The target is an acetyltransferase from Gammaproteobacteria.

Target sequence: MQLKVSSSIVLTPLSTSHALELFEAVELSRNNLSQYMPWEKSVIDRESAEDYIDKRLNSGEEGAEWFAINFKNKFGGVFAIKSINRNFSTCELGYWLSDNARGNRVIGQVLENAVPYLANKQNISVIEFHCLESNAASIRIVERVGAKFQSKIANILDVPHKEPSLCIYALEVQA

Starting binder: GSKEEIEAAKEEVAITRERKRIAMAEYYKALGQYSQGLISLKQYEAKLNKIARVNEALNDARAELARLEQ

Folding the sequences together gives this model.
Amino acid sequence: MQLKVSSSIVLTPLSTSHALELFEAVELSRNNLSQYMPWEKSVIDRESAEDYIDKRLNSGEEGAEWFAINFKNKFGGVFAIKSINRNFSTCELGYWLSDNARGNRVIGQVLENAVPYLANKQNISVIEFHCLESNAASIRIVERVGAKFQSKIANILDVPHKEPSLCIYALEVQA
Amino acid sequence: GSKEEIEAAKEEVAITRERKRIAMAEYYKALGQYSQGLISLKQYEAKLNKIARVNEALNDARAELARLEQ
């Protein structure tokens, strides 16, 4: 089932049928993705893009839902509910954009649609975003939608930035 | 439910929501401290347990309000 976010932005369930488009988006976007996305170097062809997709669809994380972002009828990135913690009524979201979608406030518009869904359909009261401290663009995105800095933890991601902290941002929502 | 019962249930939701907000803030602080080795696993786990209890209380308070408003 697809979700129309705006006239130019549509979310569809991520599937292996996206593998070629996903690989092509990664190829065009490596300069930006490699700075913050540890998986980028593993996506080198259609087959490894299928593996990227399969691993996420089969993560085993409670409540996980993965979507392809379509921007102006082209693959523009990935948006995900990465997990839901039902004991806390919290969830973690994740996303990345291909270079052709960057600078168009795509994630902000996606979040405007996702927040009511999480609050009303999934009984979520807090939405978490985990941002590398050095990823100013991602931090600006989550701050613009109202998420507030909560804490820093040691970064466990395999990324090129030295000793970066992982910042936890949280958005309080009402069901 | 009566108007008085509904108003009391709304107050309980508001109180419990605030308690959860406070417990979440304490948890985020503890998470950062624990990741830096500044507090024990037991101290960190105590914050997790508090959130779980407060979240359950909030869910119960909201369910009771919904029942009374039927």
């Amino acid at each position: 089932m697809q979700l129309k976010v705006s006239s130019s932005i549509v979310l569809t369930p991520l599937s292996t049928s996206h593998a070629l488009e996903l690989f092509e988006a990664v190829e065009l976007s490596r300069n930006n993705l490699s700075q913050y996305m540890p998986w980028e170097k593993s996506v080198i062809d259609r087959e490894s893009a299928e593996d990227y997709i399969d691993k996420r669809l089969n993560s085993g994380e409670e409540g996980a839902e993965w979507f392809a972002i379509n921007f102006k009828n082209k693959f523009g990135g990935v948006f995900a509910i990465k997990s839901i913690n039902r004991n806390f009524s919290t969830c973690e979201l994740g996303y990345w954009l291909s270079d052709n979608a960057r600078g168009n406030r795509v994630i902000g518009q996606v979040l405007e649609n996702a927040v009511p869904y999480l609050a009303n359909k999934q009984n979520i009261s807090v939405i978490e975003f985990h941002c590398l401290e050095s990823n100013a663009a991602s931090i600006r995105i989550v701050e613009r939608v109202g998420a507030k800095f909560q804490s820093k933890i040691a970064n466990i991601l395999d990324v090129p930035h030295k000793e970066p902290s992982l910042c936890i941002y949280a958005l309080e929502v009402q069901a | 439910g009566s108007k008085e019962e509904i108003e009391a249930a709304k107050e309980e939701v508001a109180i419990t929501r605030e308690r959860k907000r406070i417990a979440m803030a304490e948890y985020y602080k503890a998470l950062g401290q624990y990741s830096q080795g500044l507090i024990s696993l037991k101290q960190y786990e105590a914050k997790l347990n508090k959130i779980a209890r407060v979240n359950e209380a909030l869910n119960d308070a909201r369910a009771e309000l919904a029942r009374l408003e039927q």

All structures here are computer models, and every effect on binding is predicted by scoring them rather than measured.

## Design 1: M24A

M24A, in the binder's first helix, is far inferior by the score to the starting design, which remains the reference. Met24 rests against the target's Thr90, whereas the alanine variant cannot be placed on the target with confidence. The long, nonpolar methionine probably fills space that a methyl group leaves empty.

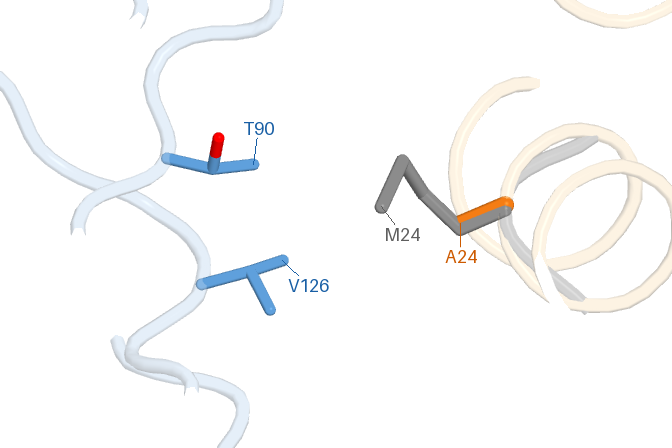
M24A laid onto the earlier design's pose, with the old side chain in gray, the new one in orange and target residues Thr90 and Val126 in blue. Each close-up shows one of several predicted models, with close polar atoms joined by dashes; a bond that most other predictions lack is treated as absent in the text.

## Design 2: I51G

With I51G in the second helix, the binder is far superior by the score and becomes the reference. Ile51 lies against the target's Phe88, which glycine hardly reaches. However, the binder's Met24 and Tyr27 now both meet that ring. A likely reading is that removing the branched side chain lets Phe88 settle between the two helices.

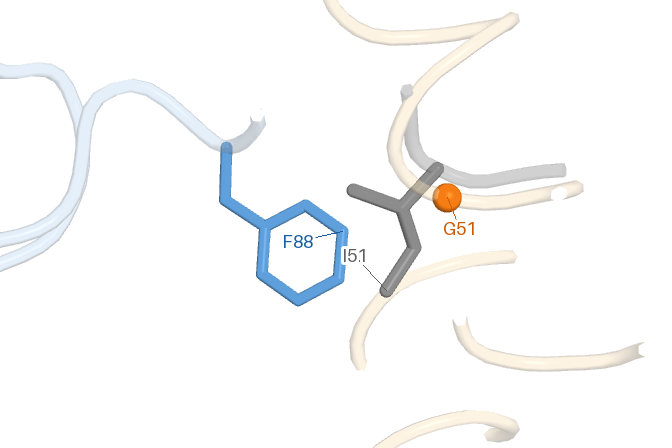
I51G beside the target's Phe88.

## Design 3: K20Y/A52I

K20Y/A52I changes one residue in each helix and is superior by the score, so both substitutions are carried forward. The binder's Lys20 hydrogen-bonds to the target's Phe88 backbone and to Ser125. Tyrosine keeps the backbone bond and trades the other for packing against Ser125 and Val126. Ile52 sits against the target's loop residues Asn87 and Phe88, which Ala52 only grazes.

Elsewhere, the binder's Arg21 gains contact with target Glu172, and its Arg62 gains a hydrogen bond to target Ser125. Both new side chains plausibly bury more surface, but their separate contributions are unknown.

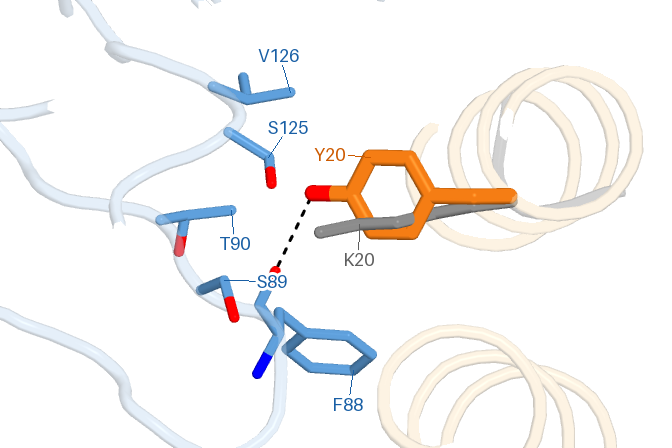
K20Y with target residues Phe88, Ser89, Thr90, Ser125 and Val126.

## Design 4: L31T/G32E

By the score, L31T/G32E in the first helix is far inferior to the reference, and neither substitution is kept. The binder's Leu31 makes a hydrophobic contact with the target's Ile153 that the shorter, more polar threonine mostly gives up. Glu32 reaches further than glycine, lying against target Ser151 and Lys152 and hydrogen-bonding to the Lys152 backbone.

Meanwhile, the binder's Ser35 and Gln36 lose their hydrogen bonds to the backbone of target Ala154 and Lys152, respectively. The helix may sit less well along this strand, and either substitution could be responsible.

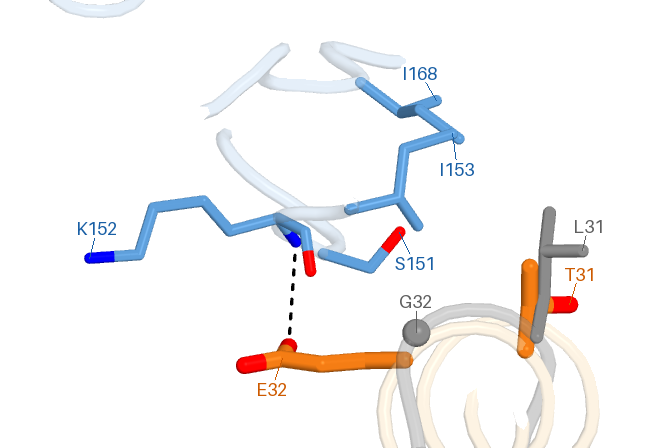
L31T/G32E with target residues Ser151, Lys152, Ile153 and Ile168.

## Design 5: G32Q

G32Q is inferior by the score, so Gly32 stays. Glycine only brushes the target strand from Ser151 to Ile153, while glutamine contacts Lys152 and hydrogen-bonds to its backbone. The binder's Gln36 again loses its own bond to that backbone. Both larger residues at position 32 add contacts without an overall predicted benefit, which suggests that glycine lets the helix approach the strand closely.

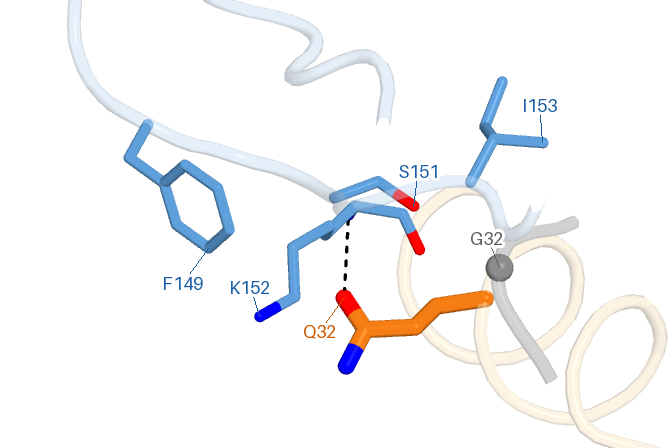
G32Q near the target's Phe149, Ser151, Lys152 and Ile153.

## Design 6: S35P

Placing proline late in the first helix with S35P gives a design that is inferior by the score and is set aside. Ser35 touches the target's Ile153 and hydrogen-bonds to the Ala154 backbone, while proline holds no lasting contact. The binder also loses the Leu31 contact with target Ile153 and the Gln36 bond to target Lys152. Proline lacks the backbone NH that a helix uses for hydrogen bonding, so local distortion could explain why the losses spread.

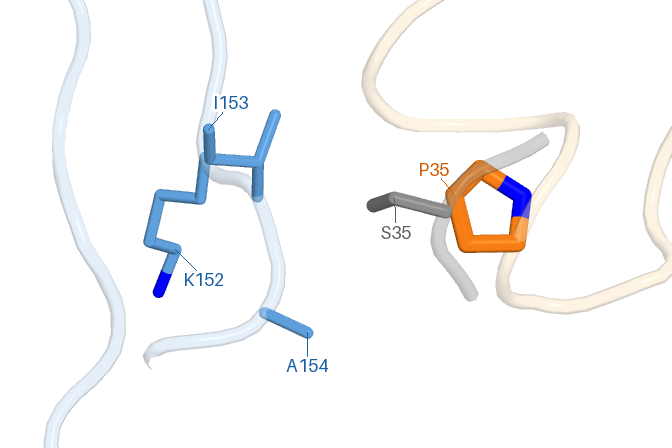
S35P alongside target residues Lys152, Ile153 and Ala154.

## Design 7: Y20L

Y20L is far inferior by the score, leaving the reference unchanged. The binder's Tyr20 hydrogen-bonds to the target's Phe88 backbone and lies against Ser125 and Val126. Leucine maintains none of these contacts. It is hydrophobic, but it is shorter and has no polar tip, so nonpolar bulk alone seems insufficient here.

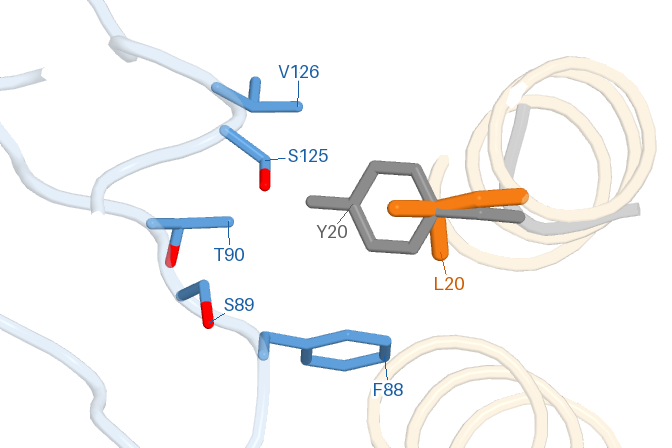
Y20L with the target's Phe88, Ser125 and Val126.

## Design 8: Y20V

The Y20V design is also far inferior by the score, and tyrosine is retained. Valine has no consistent contact with the target, giving up tyrosine's backbone bond and its packing. Branching close to the binder's backbone, it probably cannot span the gap.

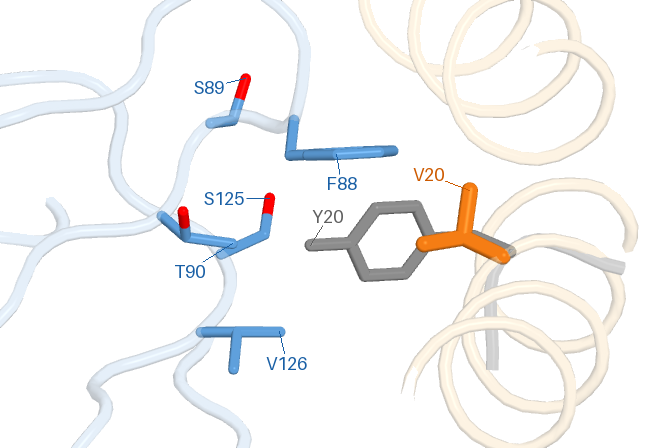
Y20V shown with target residues Phe88, Ser125 and Val126.

## Design 9: Y28E

Y28E, in the first helix, is far inferior to the reference by the score and is dropped. Tyr28 lies across the target's strand residues Glu128, Gln150 and Ile168, hydrogen-bonds to Glu128, and uses its own backbone to bond to target Ser151. The glutamate variant has no reliable modelled placement. Likely causes are the loss of the ring and the arrival of a negative charge beside Glu128.

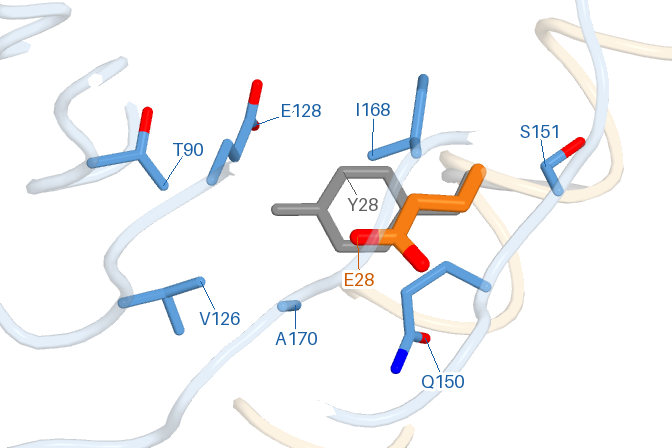
Y28E laid onto the earlier design's pose, with target residues including Glu128, Gln150, Ser151 and Ile168.

## Design 10: Y20G

Removing the side chain with Y20G makes the binder far inferior by the score, so the reference stands. Glycine keeps no stable contact in place of tyrosine's interactions with target Phe88, Ser125 and Val126, and it may also loosen the helix. Unlike at position 51, no neighboring binder residue gains a contact in return.

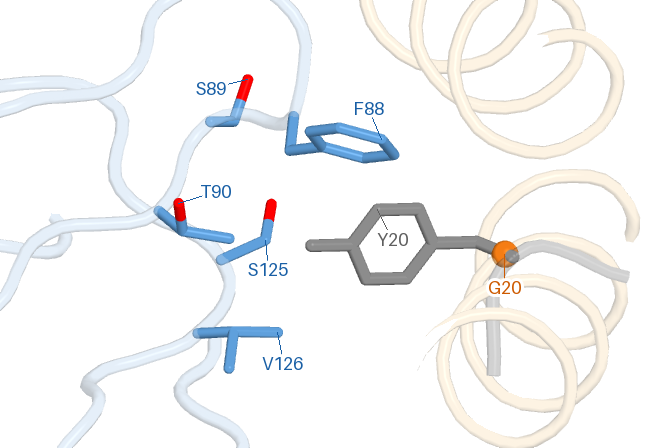
Y20G near the target's Phe88, Ser125 and Val126.

## Design 11: G51M

By the score, G51M is far inferior, and Gly51 is kept. Glycine makes only slight contact with the target's Phe88, and with methionine the binder's position becomes uncertain. Both isoleucine and methionine compare poorly with glycine here, supporting the idea that Phe88 needs the room.

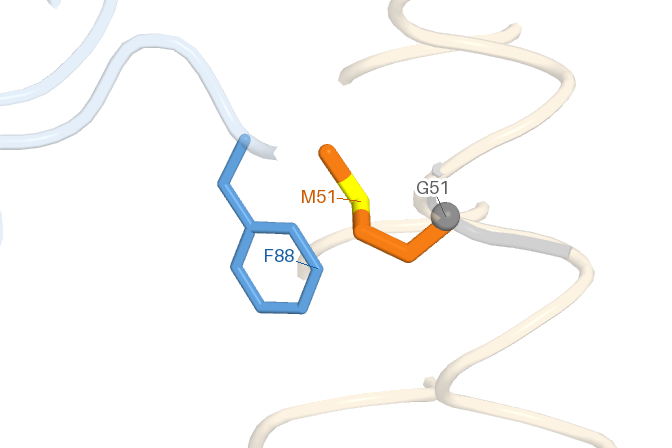
G51M beside the target's Phe88.

## Design 12: Y20I

Y20I proves far inferior by the score and is not carried forward. Isoleucine sustains neither tyrosine's bond to the target's Phe88 backbone nor its contacts with Ser125 and Val126. Of the residues tried here, only lysine and tyrosine engage the target, which points to a need for length combined with a hydrogen-bond donor.

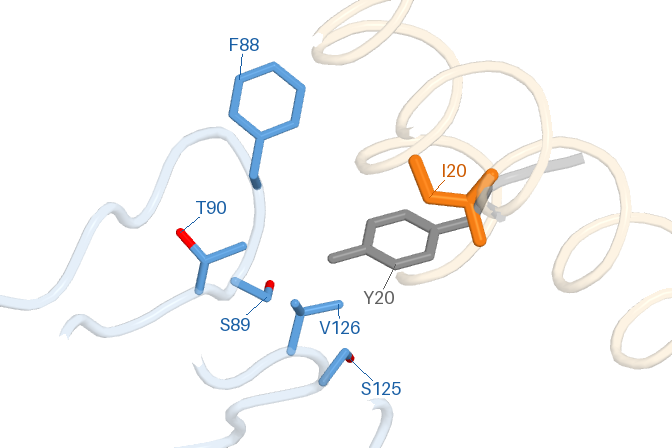
Y20I with target residues Phe88, Ser125 and Val126.

## Design 13: L48E

L48E, in the second helix, is superior by the score and becomes the reference. Leu48 only skims the target's Phe88, whereas Glu48 rests against it. Glutamate's methylene groups may cover part of the ring while its carboxylate stays in solvent. No new hydrogen bond or salt bridge appears, so the contacts do not show whether the charge matters.

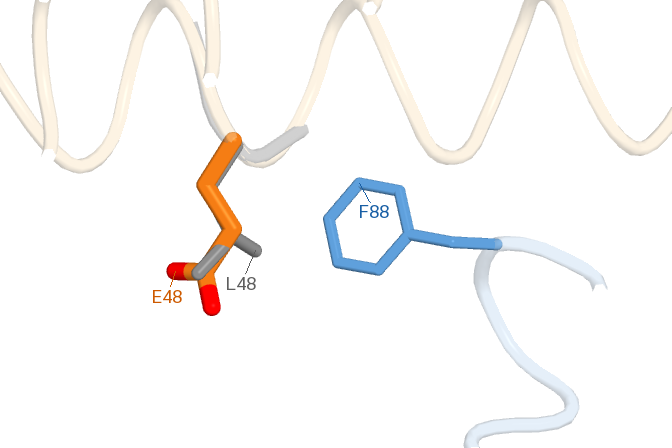
L48E next to the target's Phe88.

## Design 14: Q36E

Q36E is about level with the reference by the score, and Gln36 stays. Glutamine hydrogen-bonds to the target's Lys152 backbone, while the similarly sized glutamate only grazes that residue. The bond therefore seems dispensable, and its loss alone is unlikely to explain the outcomes at binder positions 32 and 35.

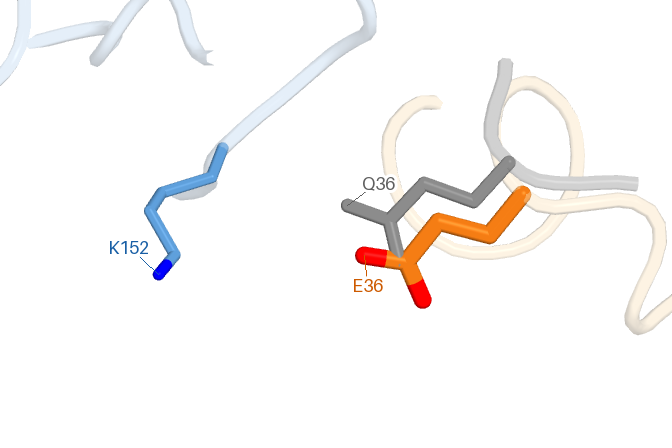
Q36E beside the target's Lys152.

## Design 15: Y28E with Glu48 present

Repeated on the current reference, Y28E is again far inferior by the score and is discarded. Here Tyr28 contacts the target's Glu128, Gln150, Ile168 and Ala170, with hydrogen bonds to Glu128 and Ser151. Glutamate once more leaves the binder without a dependable placement. The added contact at target Phe88 apparently cannot compensate.

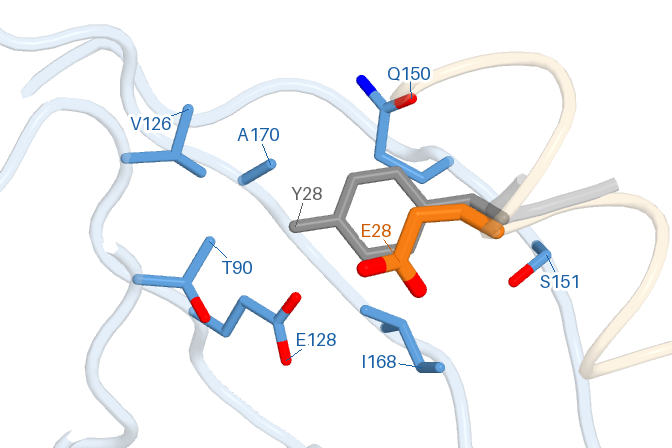
Y28E with target residues including Glu128, Gln150, Ser151, Ile168 and Ala170.

## The resulting binder

The best design overall is Design 13, which carries K20Y/L48E/I51G/A52I. It is far superior to the start by the score, and its interface is predicted with confidence.

Final binder: GSKEEIEAAKEEVAITRERYRIAMAEYYKALGQYSQGLISLKQYEAKENKGIRVNEALNDARAELARLEQ

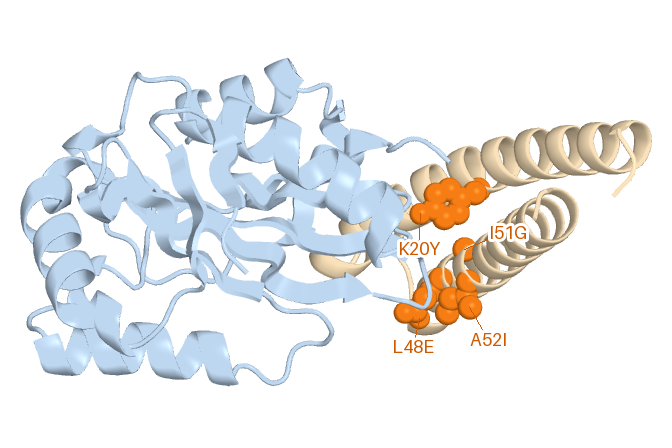
The whole final complex, with the target in pale blue, the binder in pale orange and the side chains that differ from the start as orange spheres.

The predictions favor a binder that surrounds the target's Phe88 while leaving it room. Glycine at binder position 51 appears to supply the space, with Met24, Tyr27, Glu48, Ile52 and Asn55 around the ring. Position 20 favors a long side chain able to bond to the target backbone, such as tyrosine. The binder's Asn55, Asn59 and Arg62 add hydrogen bonds nearby, though no substitution tests them.

Along the target's strands, the predictions favor the binder's Tyr28, with its broad ring and its bond to target Glu128. They also favor a small Gly32, with Leu31 and Ser35 against target Ile153, while position 36 accepts glutamine or glutamate. They argue against bulk at 32 or 51, alanine at 24, aliphatic residues or glycine at 20, glutamate at 28 and proline at 35.